Study notes: an antibody Fv against a resolvase helix-turn-helix domain

The target is the resolvase HTH domain-containing protein from Bacillales, a small helical domain of a kind that often binds DNA. The chemical problem is a mixed surface: several positively charged lysines sit among aromatic and greasy side chains, with polar groups and an acid between them. A binder must answer the charge, cover the greasy parts and leave few polar groups unsatisfied. Every structure and every binding effect described here is computed; none has been measured at the bench.

Target sequence: MRWLWGGDRATVKGETQSPTLNLDTLSKEQRKVLYQFYLCWKNAEITAVEFMSKLNLKKNSFYKIVNEYEEQKDAS

Starting Fv, heavy chain (VH) and light chain (VL): VH: QVQLQQWGAGLLKPSETLSLTCAVYGGSVRGHLLSWIRQPPGKGLEWIGEITPSLMTNYNPSLKSRVTISVDTSKNQFSLKLSSVTAADTAVYYCARADTDNDAPFLANWGQGTLVTVSS VL: DVVMTQSPLSLPVTPGEPASISCRSSQSLLDDNGNSVLDWYLQKPGQSPQLLIYLVSNRASGVPDRFSGSGSGTDFTLKISRVEAEDVGVYYCMQNVELPVTFGQGTKVEIK

The predicted pose of the binder on its target:
């Protein structure tokens, strides 16, 4: 999934854009949920919908975060 | 201009596996979100699933146990398999590709559609 | 699942007149960046669907400016300022903020 950034195609028109959501900008609570439930999700013990709800993330952000998490794990 | 061409068997018996292939011309499968959508005759659109640029798959829960979407980057193609078909799977099947070079469009380009009929 | 409800389901029109199609979602379509992830598709008779509007109000490449989209959250509208004969077909709204991705039932636009 491509990362969506602002409604104006990366053009700043005097508005402050929200910080980019990525693995490093997750809240402490979201990070805890990610670490706690990732394997449950990979093992099909919870659904993507349940995992997204626990993380309080929508589809695009969820898959961005999970992809970053998996890349970090594989690099180790 | 990106164009999607799709093919596969259009007549199946119950319990067979539906297998469709979609080729991308004028663009790449690599780095793009790739989707399958279906439309029963005279009815609306139903999303089947997708495969992300990182090769993660998302499937409609109503079909999840029977669906496989895969990508072959060397052939610039992606495919759909739907196992254990019944008459309820009779539909026109479409492939689609997102345009990840822009901010946007999720289902930007669509294939021509393939009618798959499952005999009763 | 997010239910997408279109209104009307059938829309007979006279060429040159405006048309308006409503799409309502059973829950908010706002993503984590504040965008409503709502797209519109047109399926002309005998053709594949084609992207018309993405992210509420952005026209896809080649789409005439008589098409416009608006709305936010749960209520969305597609407008055609002056309907032309080539605009006939079935219009679908679609949400891509939650899984599974879901479409409205379709609105059939046809010439009176």
């Amino acid at each position: 999934m491509r990362w969506l950034w602002g409604g104006d195609r990366a053009t700043v028109k005097g508005e402050t854009q929200s910080p980019t959501l990525n693995l490093d900008t997750l809240s402490k609570e979201q990070r805890k949920v990610l670490y706690q439930f990732y394997l449950c999700w990979k093992n099909a013990e919870i659904t993507a919908v349940e995992f997204m709800s626990k993380l309080n993330l929508k589809k695009n952000s969820f898959y961005k975060i999970v992809n970053e998490y998996e890349e970090q794990k594989d690099a180790s | 201009q990106v164009q999607l061409q799709q093919w596969g068997a259009g007549l199946l018996k119950p319990s067979e596996t539906l297998s469709l292939t979609c080729a991308v011309y004028g663009g790449s499968v690599r780095g793009h979100l790739l989707s399958w959508i279906r439309q029963p005759p005279g009815k609306g659109l139903e999303w089947i699933g997708e495969i992300t640029p990182s090769l993660m798959t998302n499937y409609n829960p109503s079909l999840k146990s029977r669906v496989t979407i895969s990508v072959d980057t060397s052939k610039n193609q992606f495919s759909l398999k739907l196992s254990s078909v019944t008459a309820a799977d009779t539909a026109v099947y479409y492939c689609a590709r997102a345009d990840t070079d822009n901010d946007a469009p999720f289902l930007a380009n669509w294939g021509q559609g393939t009618l798959v009929t499952v005999s009763s | 699942d997010v239910v997408m409800t279109q209104s009307p389901l059938s829309l007979p029109v006279t060429p040159g007149e405006p048309a308006s199609i409503s799409c309502r979602s059973s829950q908010s379509l706002l993503d984590d960046n504040g965008n409503s992830v709502l797209d519109w598709y047109l399926q002309k008779p005998g053709q594949s669907p084609q992207l018309l509007i993405y992210l509420v109000s952005n026209r896809a490449s080649g789409v005439p400016d008589r098409f416009s989209g608006s709305g936010s959250g749960t209520d969305f509208t597609l407008k055609i300022s002056r309907v032309e004969a080539e605009d006939v077909g079935v219009y679908y709204c679609m949400q891509n903020v939650e899984l599974p991705v879901t479409f409205g039932q379709g609105t059939k636009v046809e010439i009176k």

Residues are numbered sequentially along each chain. The starting Fv has no reliably modelled placement on the target. Each step changes the reference, meaning the best-ranked design so far.

1. The first step makes one substitution, T52F, in the second heavy-chain loop (CDR-H2). Does a large aromatic ring serve better here than a small polar side chain?
Prediction: T52F ranks better than the starting design and becomes the reference. T52 has no dependable modelled contacts to compare, whereas F52 lies against target Y63. A plausible inference is that one aromatic ring offers another a greasy surface that threonine is too small to supply.

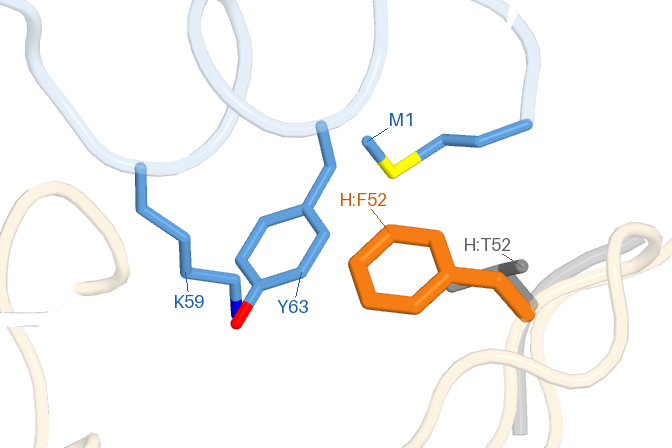
Close-up of VH T52F, old side chain gray and new one orange, with target M1, K59 and Y63 in blue. Dashes in these pictures mark polar contacts in a single prediction; the text goes by what most predictions agree on, which may be fewer bonds.

2. Two substitutions come together: P105K in CDR-H3 of VH and D32K in CDR-L1 of VL. How does the site receive two new positive charges?
Prediction: the pair is a far poorer predicted binder, and the reference stays. Before, P105 only grazes target L4, while D32 touches target L21, L57, K58 and S61 and hydrogen-bonds to S61 and to the backbone of K58. Afterwards neither residue has a trustworthy placement. Positive charge brought near target K58 may be part of the reason, but the step cannot divide the blame.

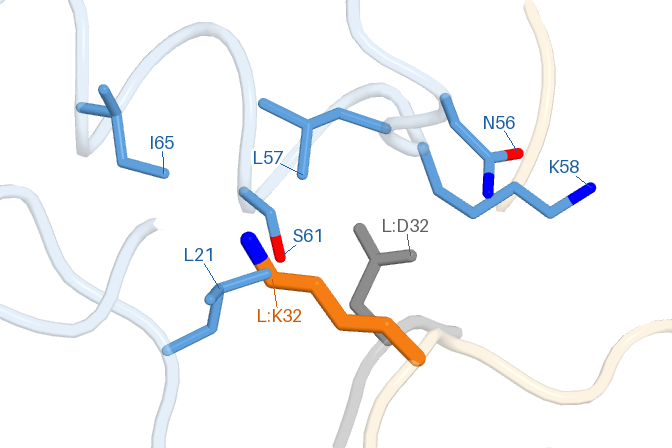
Close-up of VL D32K, laid onto the earlier design's pose, with target L21, N56, L57, K58, S61 and I65 drawn.

3. M56L in CDR-H2 of VH is paired with E98D in CDR-L3 of VL. Does trading one greasy side chain for another, and one acid for a shorter one, matter?
Prediction: hardly at all; the pair ranks about level with the reference, which is kept. M56 rests on target Y63, V66 and N67, while L56 makes only light contact with K42, Y63, V66 and E70. D98 keeps the salt bridge that E98 makes with target K58. The pose shifts, and VL L99 now meets target Y63. Both swaps preserve chemical character, which may be why little changes.

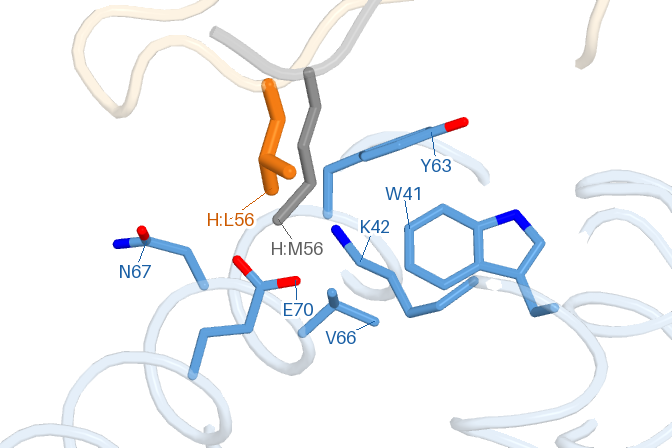
Close-up of VH M56L, with target W41, K42, Y63, V66, N67 and E70 drawn.

4. D32N is made alone in CDR-L1 of VL. Can a neutral amide stand in for the acid?
Prediction: D32N is much less likely to bind, by the model, than the reference, which remains in place. D32 touches target L21, L57, K58 and S61, with hydrogen bonds to S61 and to the backbone of K58; N32 has no dependable placement. The substitution removes a negative charge beside a lysine, but asparagine can also hydrogen-bond, so the contacts alone do not settle the cause.

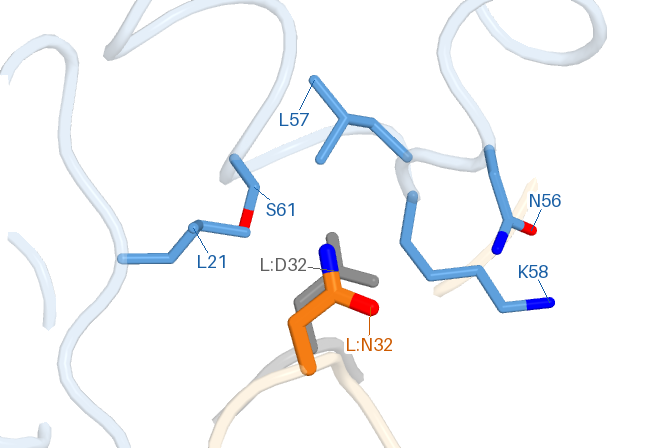
Close-up of VL D32N, laid onto the earlier design's pose, with target L21, N56, L57, K58 and S61 drawn.

5. P105M in CDR-H3 of VH joins N33I in CDR-L1 of VL. What happens when both positions become greasy and flexible or branched?
Prediction: the calculation sees no real difference, and the reference is unchanged. P105 grazes target L4, whereas M105 lies against K59 and N60. N33 hydrogen-bonds to the backbone of target L21; I33 gives that up and covers P19 and L21 instead. The pose shifts, and VH M56 loses target N67. Perhaps the new greasy contact roughly repays the lost polar one.

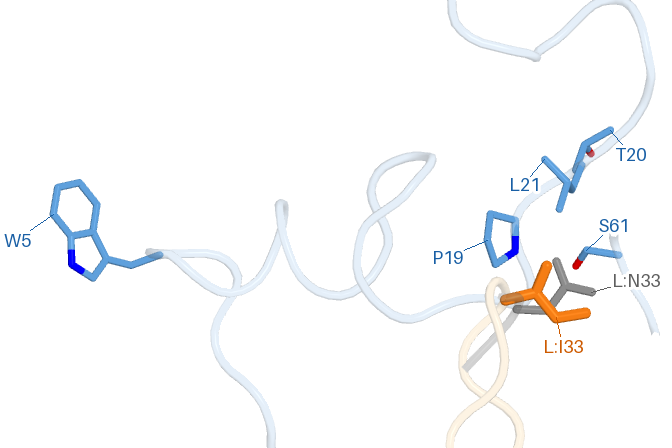
Close-up of VL N33I, with target W5, P19, T20, L21 and S61 drawn.

6. E50Y is made in CDR-H2 of VH. Can a large, neutral aromatic side chain replace this acid?
Prediction: E50Y is strongly disfavored by the calculation, and the reference stands. E50 forms a salt bridge with target K59, and Y50 has no reliable modelled contacts. The likely reason is that tyrosine carries no negative charge to pair with the lysine.

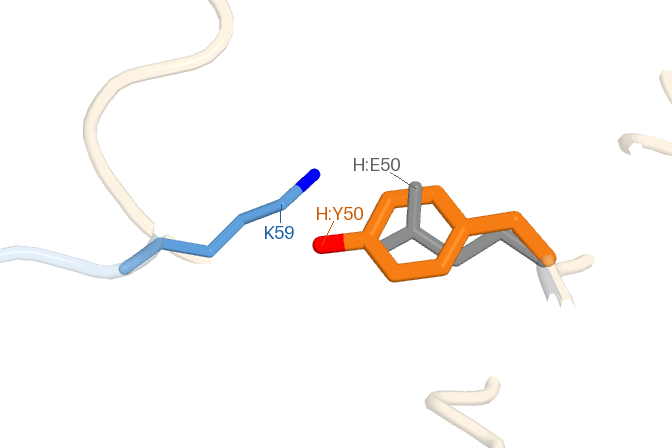
Close-up of VH E50Y, laid onto the earlier design's pose, with target K59 drawn.

7. F52D is made in CDR-H2 of VH. Would an acid suit this position better than the aromatic ring?
Prediction: predicted binding is weaker, and the reference keeps F52. The phenylalanine lies against target Y63; the aspartate is left without a confident placement. By inference, a small charged group cannot offer the tyrosine the greasy aromatic surface that F52 does.

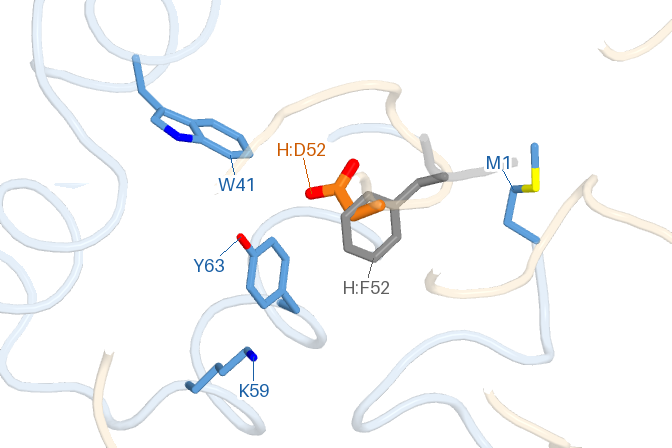
Close-up of VH F52D, with target M1, W41, K59 and Y63 drawn.

8. E50K, again in CDR-H2 of VH, reverses the charge at this position. How does that sit with the target?
Prediction: E50K ranks far worse than the reference, which is retained. The starting contact is the E50 salt bridge with target K59, and no dependable contact replaces it. Lysine facing lysine would put like charges together, a probable reason for the drop.

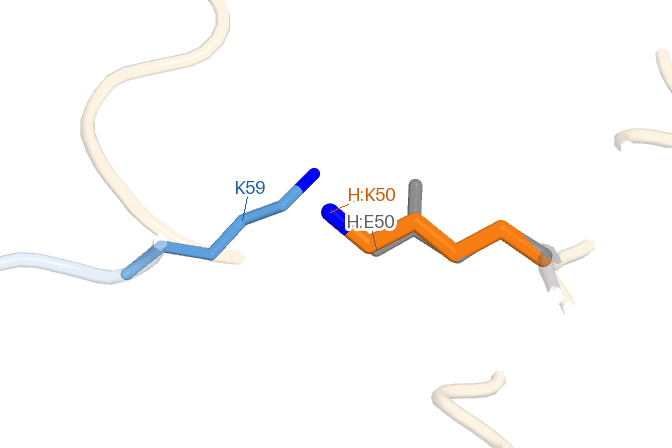
Close-up of VH E50K, laid onto the earlier design's pose, with target K59 drawn.

9. D31E is made in CDR-L1 of VL. The charge is kept and the side chain grows slightly; is that harmless?
Prediction: no, D31E is a far poorer predicted binder, and the reference does not change. D31 makes only slight contact with target K58, and E31 has no trustworthy placement. Charge is the same in both, so it cannot be the explanation, and the contacts offer no clear alternative.

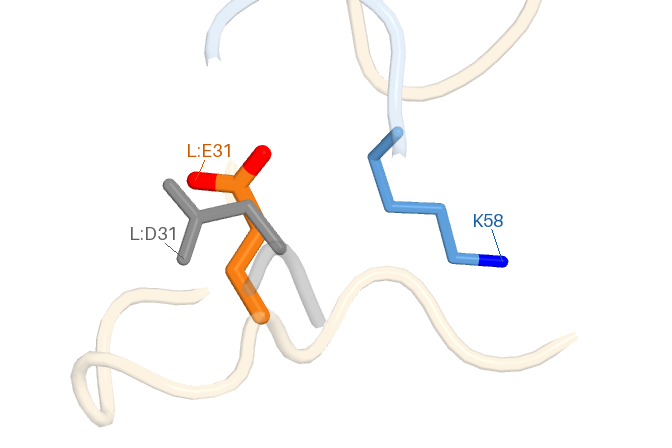
Close-up of VL D31E, laid onto the earlier design's pose, with target K58 drawn.

10. L33F in CDR-H1 of VH is combined with D31T in CDR-L1 of VL. What do a bulkier greasy group and the loss of an acid do together?
Prediction: binding is predicted to be far weaker, so the reference carries on unaltered. L33 has no steady contact with the target, and D31 just brushes target K58. Neither F33 nor T31 can be placed with confidence. These contacts are too thin to explain so large a fall, or to say which substitution drives it.

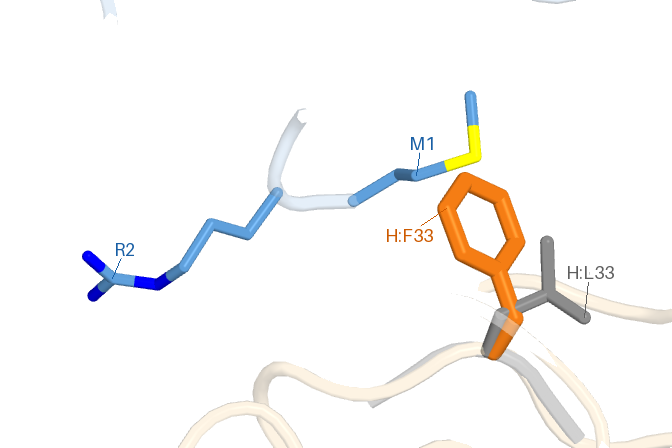
Close-up of VH L33F, laid onto the earlier design's pose, with target M1 and R2 drawn.

11. P105Y in CDR-H3 of VH is paired with D32N in CDR-L1 of VL. Does the amide behave differently with a new aromatic partner in the other chain?
Prediction: the pair is strongly favored by the calculation and becomes the new reference. P105 touches target L4 lightly, while Y105 lies against N60. N32 keeps the contacts of D32 with L21, L57, K58 and S61 and its hydrogen bonds to S61 and the K58 backbone, and adds one to the N56 backbone. The pose shifts: VH D103 gains a salt bridge with target K64, and VL N33 meets T20. Since D32N alone fared badly, its effect seems to depend on context; P105Y was not tried alone, so the credit stays shared.

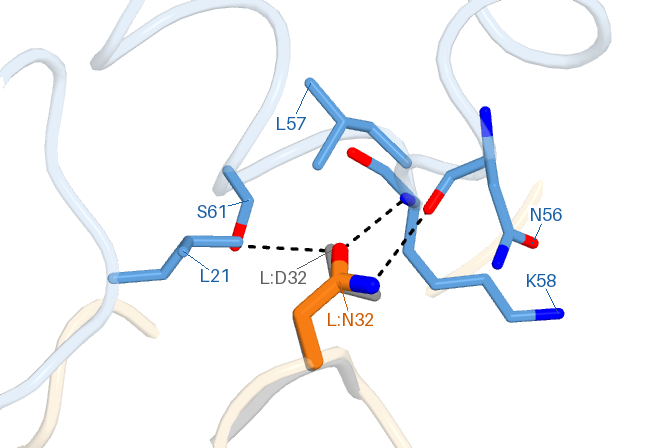
Close-up of VL D32N, with target L21, N56, L57, K58 and S61 drawn.

12. S54D in CDR-H2 of VH comes with L30M in CDR-L1 of VL. Is another acid welcome on this part of the heavy chain?
Prediction: the pair ranks worse, and the reference is kept. S54 rests against target N67, but D54 sits near target E70, which has the same charge. L30 and M30 alike only skim target K58. VH D103 gains a backbone hydrogen bond to N60 and VL L99 reaches V49, while VL N96 loses its backbone hydrogen bond to N60. Repulsion between the two acids is a reasonable inference, though the substitutions are not separated.

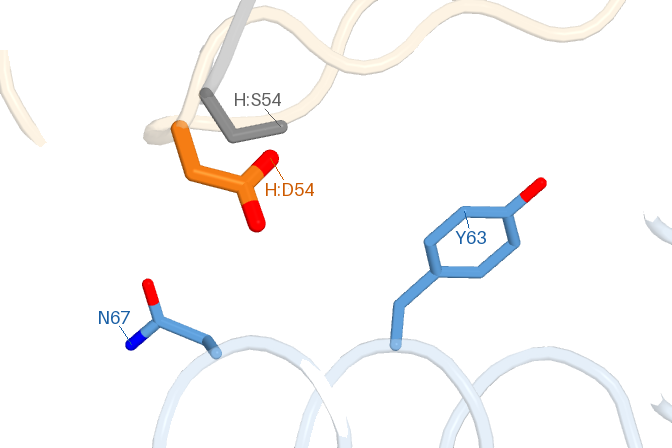
Close-up of VH S54D, with target Y63 and N67 drawn.

13. V37I and E98D are both made in VL, the first in CDR-L1 and the second in CDR-L3. Do two conservative swaps move the prediction?
Prediction: the pair is neither more nor less likely to bind, by the model, and the reference holds. Position 37 has no steady target contact before or after. Both E98 and D98 form a salt bridge with target K58. Elsewhere, VH D103 gains a backbone hydrogen bond to N60, VL L99 gains V49, and VL N96 loses its backbone bond to N60. Retaining the acid beside the lysine may account for the even result.

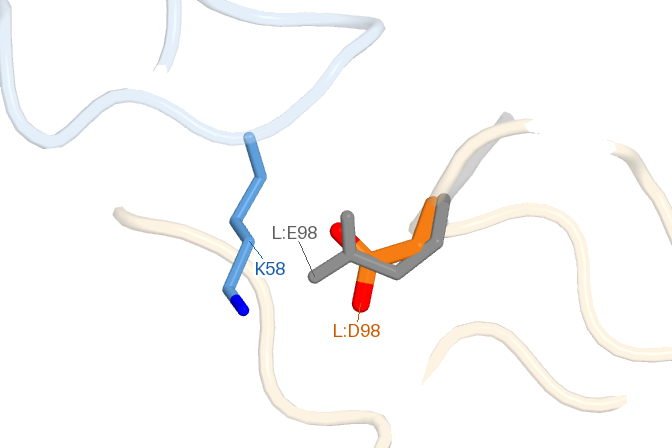
Close-up of VL E98D, with target K58 drawn.

14. S54G and N58E are both made in CDR-H2 of VH. What follows when one side chain is removed and another becomes acidic?
Prediction: predicted binding is stronger, and the pair enters the reference. S54 lies against target N67, while G54 merely grazes E70. N58 covers and hydrogen-bonds to Y63; E58 only brushes A48 and Y63. The pose shifts, so that VH L33 and E50 now lie against Y63, with E50 also hydrogen-bonding to it. In exchange, VH F52 leaves Y63, M56 leaves V66, and VL N96 loses its backbone bond to N60. The regrouping around Y63 may help, but neither substitution can be credited alone.

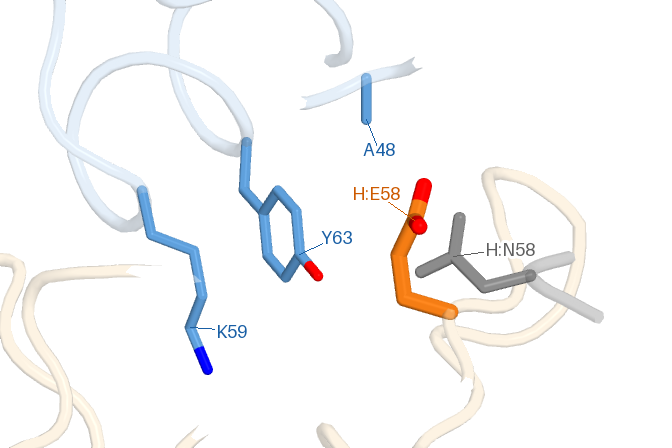
Close-up of VH N58E, with target A48, K59 and Y63 drawn.

15. Y105D in CDR-H3 of VH is joined by Y54V in the VL framework. Can an acid take over from the aromatic ring?
Prediction: the pair is a much poorer predicted binder, and the reference stays. Y105 lies against target N60 and Y63. D105 instead touches K58 and K59 and hydrogen-bonds to the backbone of K59 and N60, in a different overall pose. Position 54 has no steady target contact either way. The new polar contacts perhaps fail to replace the aromatic surface, though the changed pose makes this uncertain.

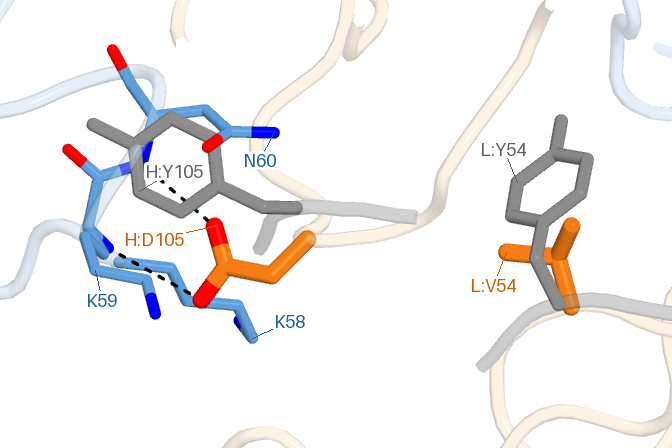
Close-up of VH Y105D and VL Y54V, the old binder laid onto the new pose, with target K58, K59 and N60 drawn.

16. L55R in CDR-H2 of VH is combined with N32R in CDR-L1 of VL. Are two arginines useful at this interface?
Prediction: the calculation heavily disfavors them, leaving the reference as it was. L55 covers target V66, N67 and E70; R55 drops V66 but gains a salt bridge with E70. N32 touches L21, L57 and S61, with hydrogen bonds to S61 and to the backbone of N56 and K58. R32 keeps only L21 and adds a backbone hydrogen bond to S18. VL S28 and L30 gain backbone bonds to K58, and E98 packs against it, but VH M56 loses F62 and VL D31 loses N60. Losing the N32 network may outweigh the new salt bridge.

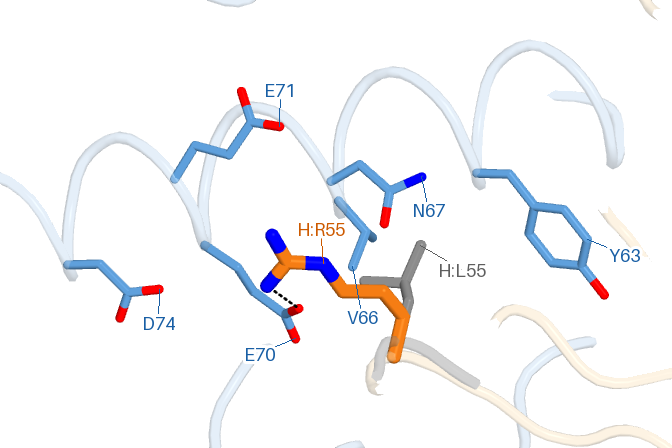
Close-up of VH L55R, with target Y63, V66, N67, E70, E71 and D74 drawn.

17. E58N in CDR-H2 of VH is paired with N32D in CDR-L1 of VL. Does going back to the starting residues at these two positions help?
Prediction: the pair is less likely to bind, by the model, and the reference is not replaced. E58 grazes target A48 and Y63, whereas N58 hydrogen-bonds to Y63. D32 regains contact with K58 and keeps the hydrogen bonds to S61 and the K58 backbone, but loses the one to the N56 backbone. VH M56 gains V66, while VH L55 loses E70 and VL D31 loses N60. Those losses may contribute, but the cause remains shared.

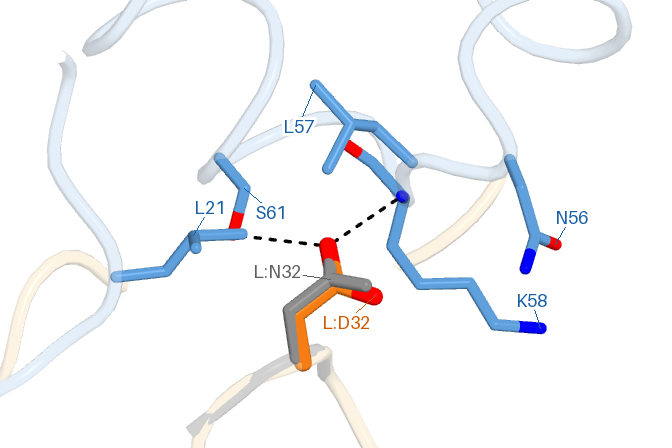
Close-up of VL N32D, with target L21, N56, L57, K58 and S61 drawn.

The best-ranked design is therefore the reference from step 14. It carries T52F, S54G, N58E and P105Y in VH and D32N in VL, ranks far better than the start, and has a confidently modelled interface.

Final Fv, VH and VL: VH: QVQLQQWGAGLLKPSETLSLTCAVYGGSVRGHLLSWIRQPPGKGLEWIGEIFPGLMTEYNPSLKSRVTISVDTSKNQFSLKLSSVTAADTAVYYCARADTDNDAYFLANWGQGTLVTVSS VL: DVVMTQSPLSLPVTPGEPASISCRSSQSLLDNNGNSVLDWYLQKPGQSPQLLIYLVSNRASGVPDRFSGSGSGTDFTLKISRVEAEDVGVYYCMQNVELPVTFGQGTKVEIK

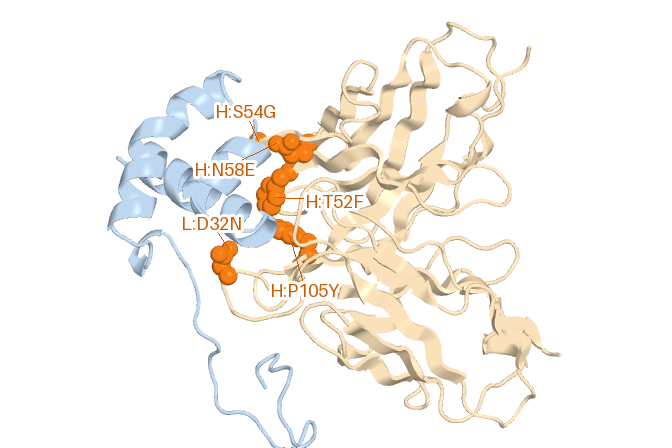
The whole final complex, target pale blue and binder pale orange, with the side chains that differ from the start as orange spheres.

What this target wants from a binder

The predictions favor acids that meet the target's lysines. VH E50 pairs with K59, and both a neutral and a positive replacement fall far behind. VL E98 pairs with K58, where aspartate appears to serve as well, though it was tried only in pairs. VH D103 pairs with K64 but was never varied. VL D31 touches K58 and N60 in the final model; glutamate is strongly disfavored there, and threonine fared badly alongside another change.

They also favor greasy or aromatic cover around Y63. VH L33, M56 and Y105 supply it in the final model, and L55 covers nearby V66. Phenylalanine is preferred to threonine or aspartate at VH 52, although F52 no longer holds a steady contact at the end. Tyrosine at VH 105 appears only in a successful pair, so its own share is unknown.

At VL 32, a small side chain that hydrogen-bonds to S61 and nearby backbone looks suitable. Asparagine does well with Y105 but poorly without it, so context matters. Lysine and arginine there both belong to pairs that rank far worse.

The main things to avoid are positive charge facing K58 or K59 and, more tentatively, an acid at VH 54 near E70. Glycine at VH 54 and glutamate at VH 58 are favored together, not proven separately.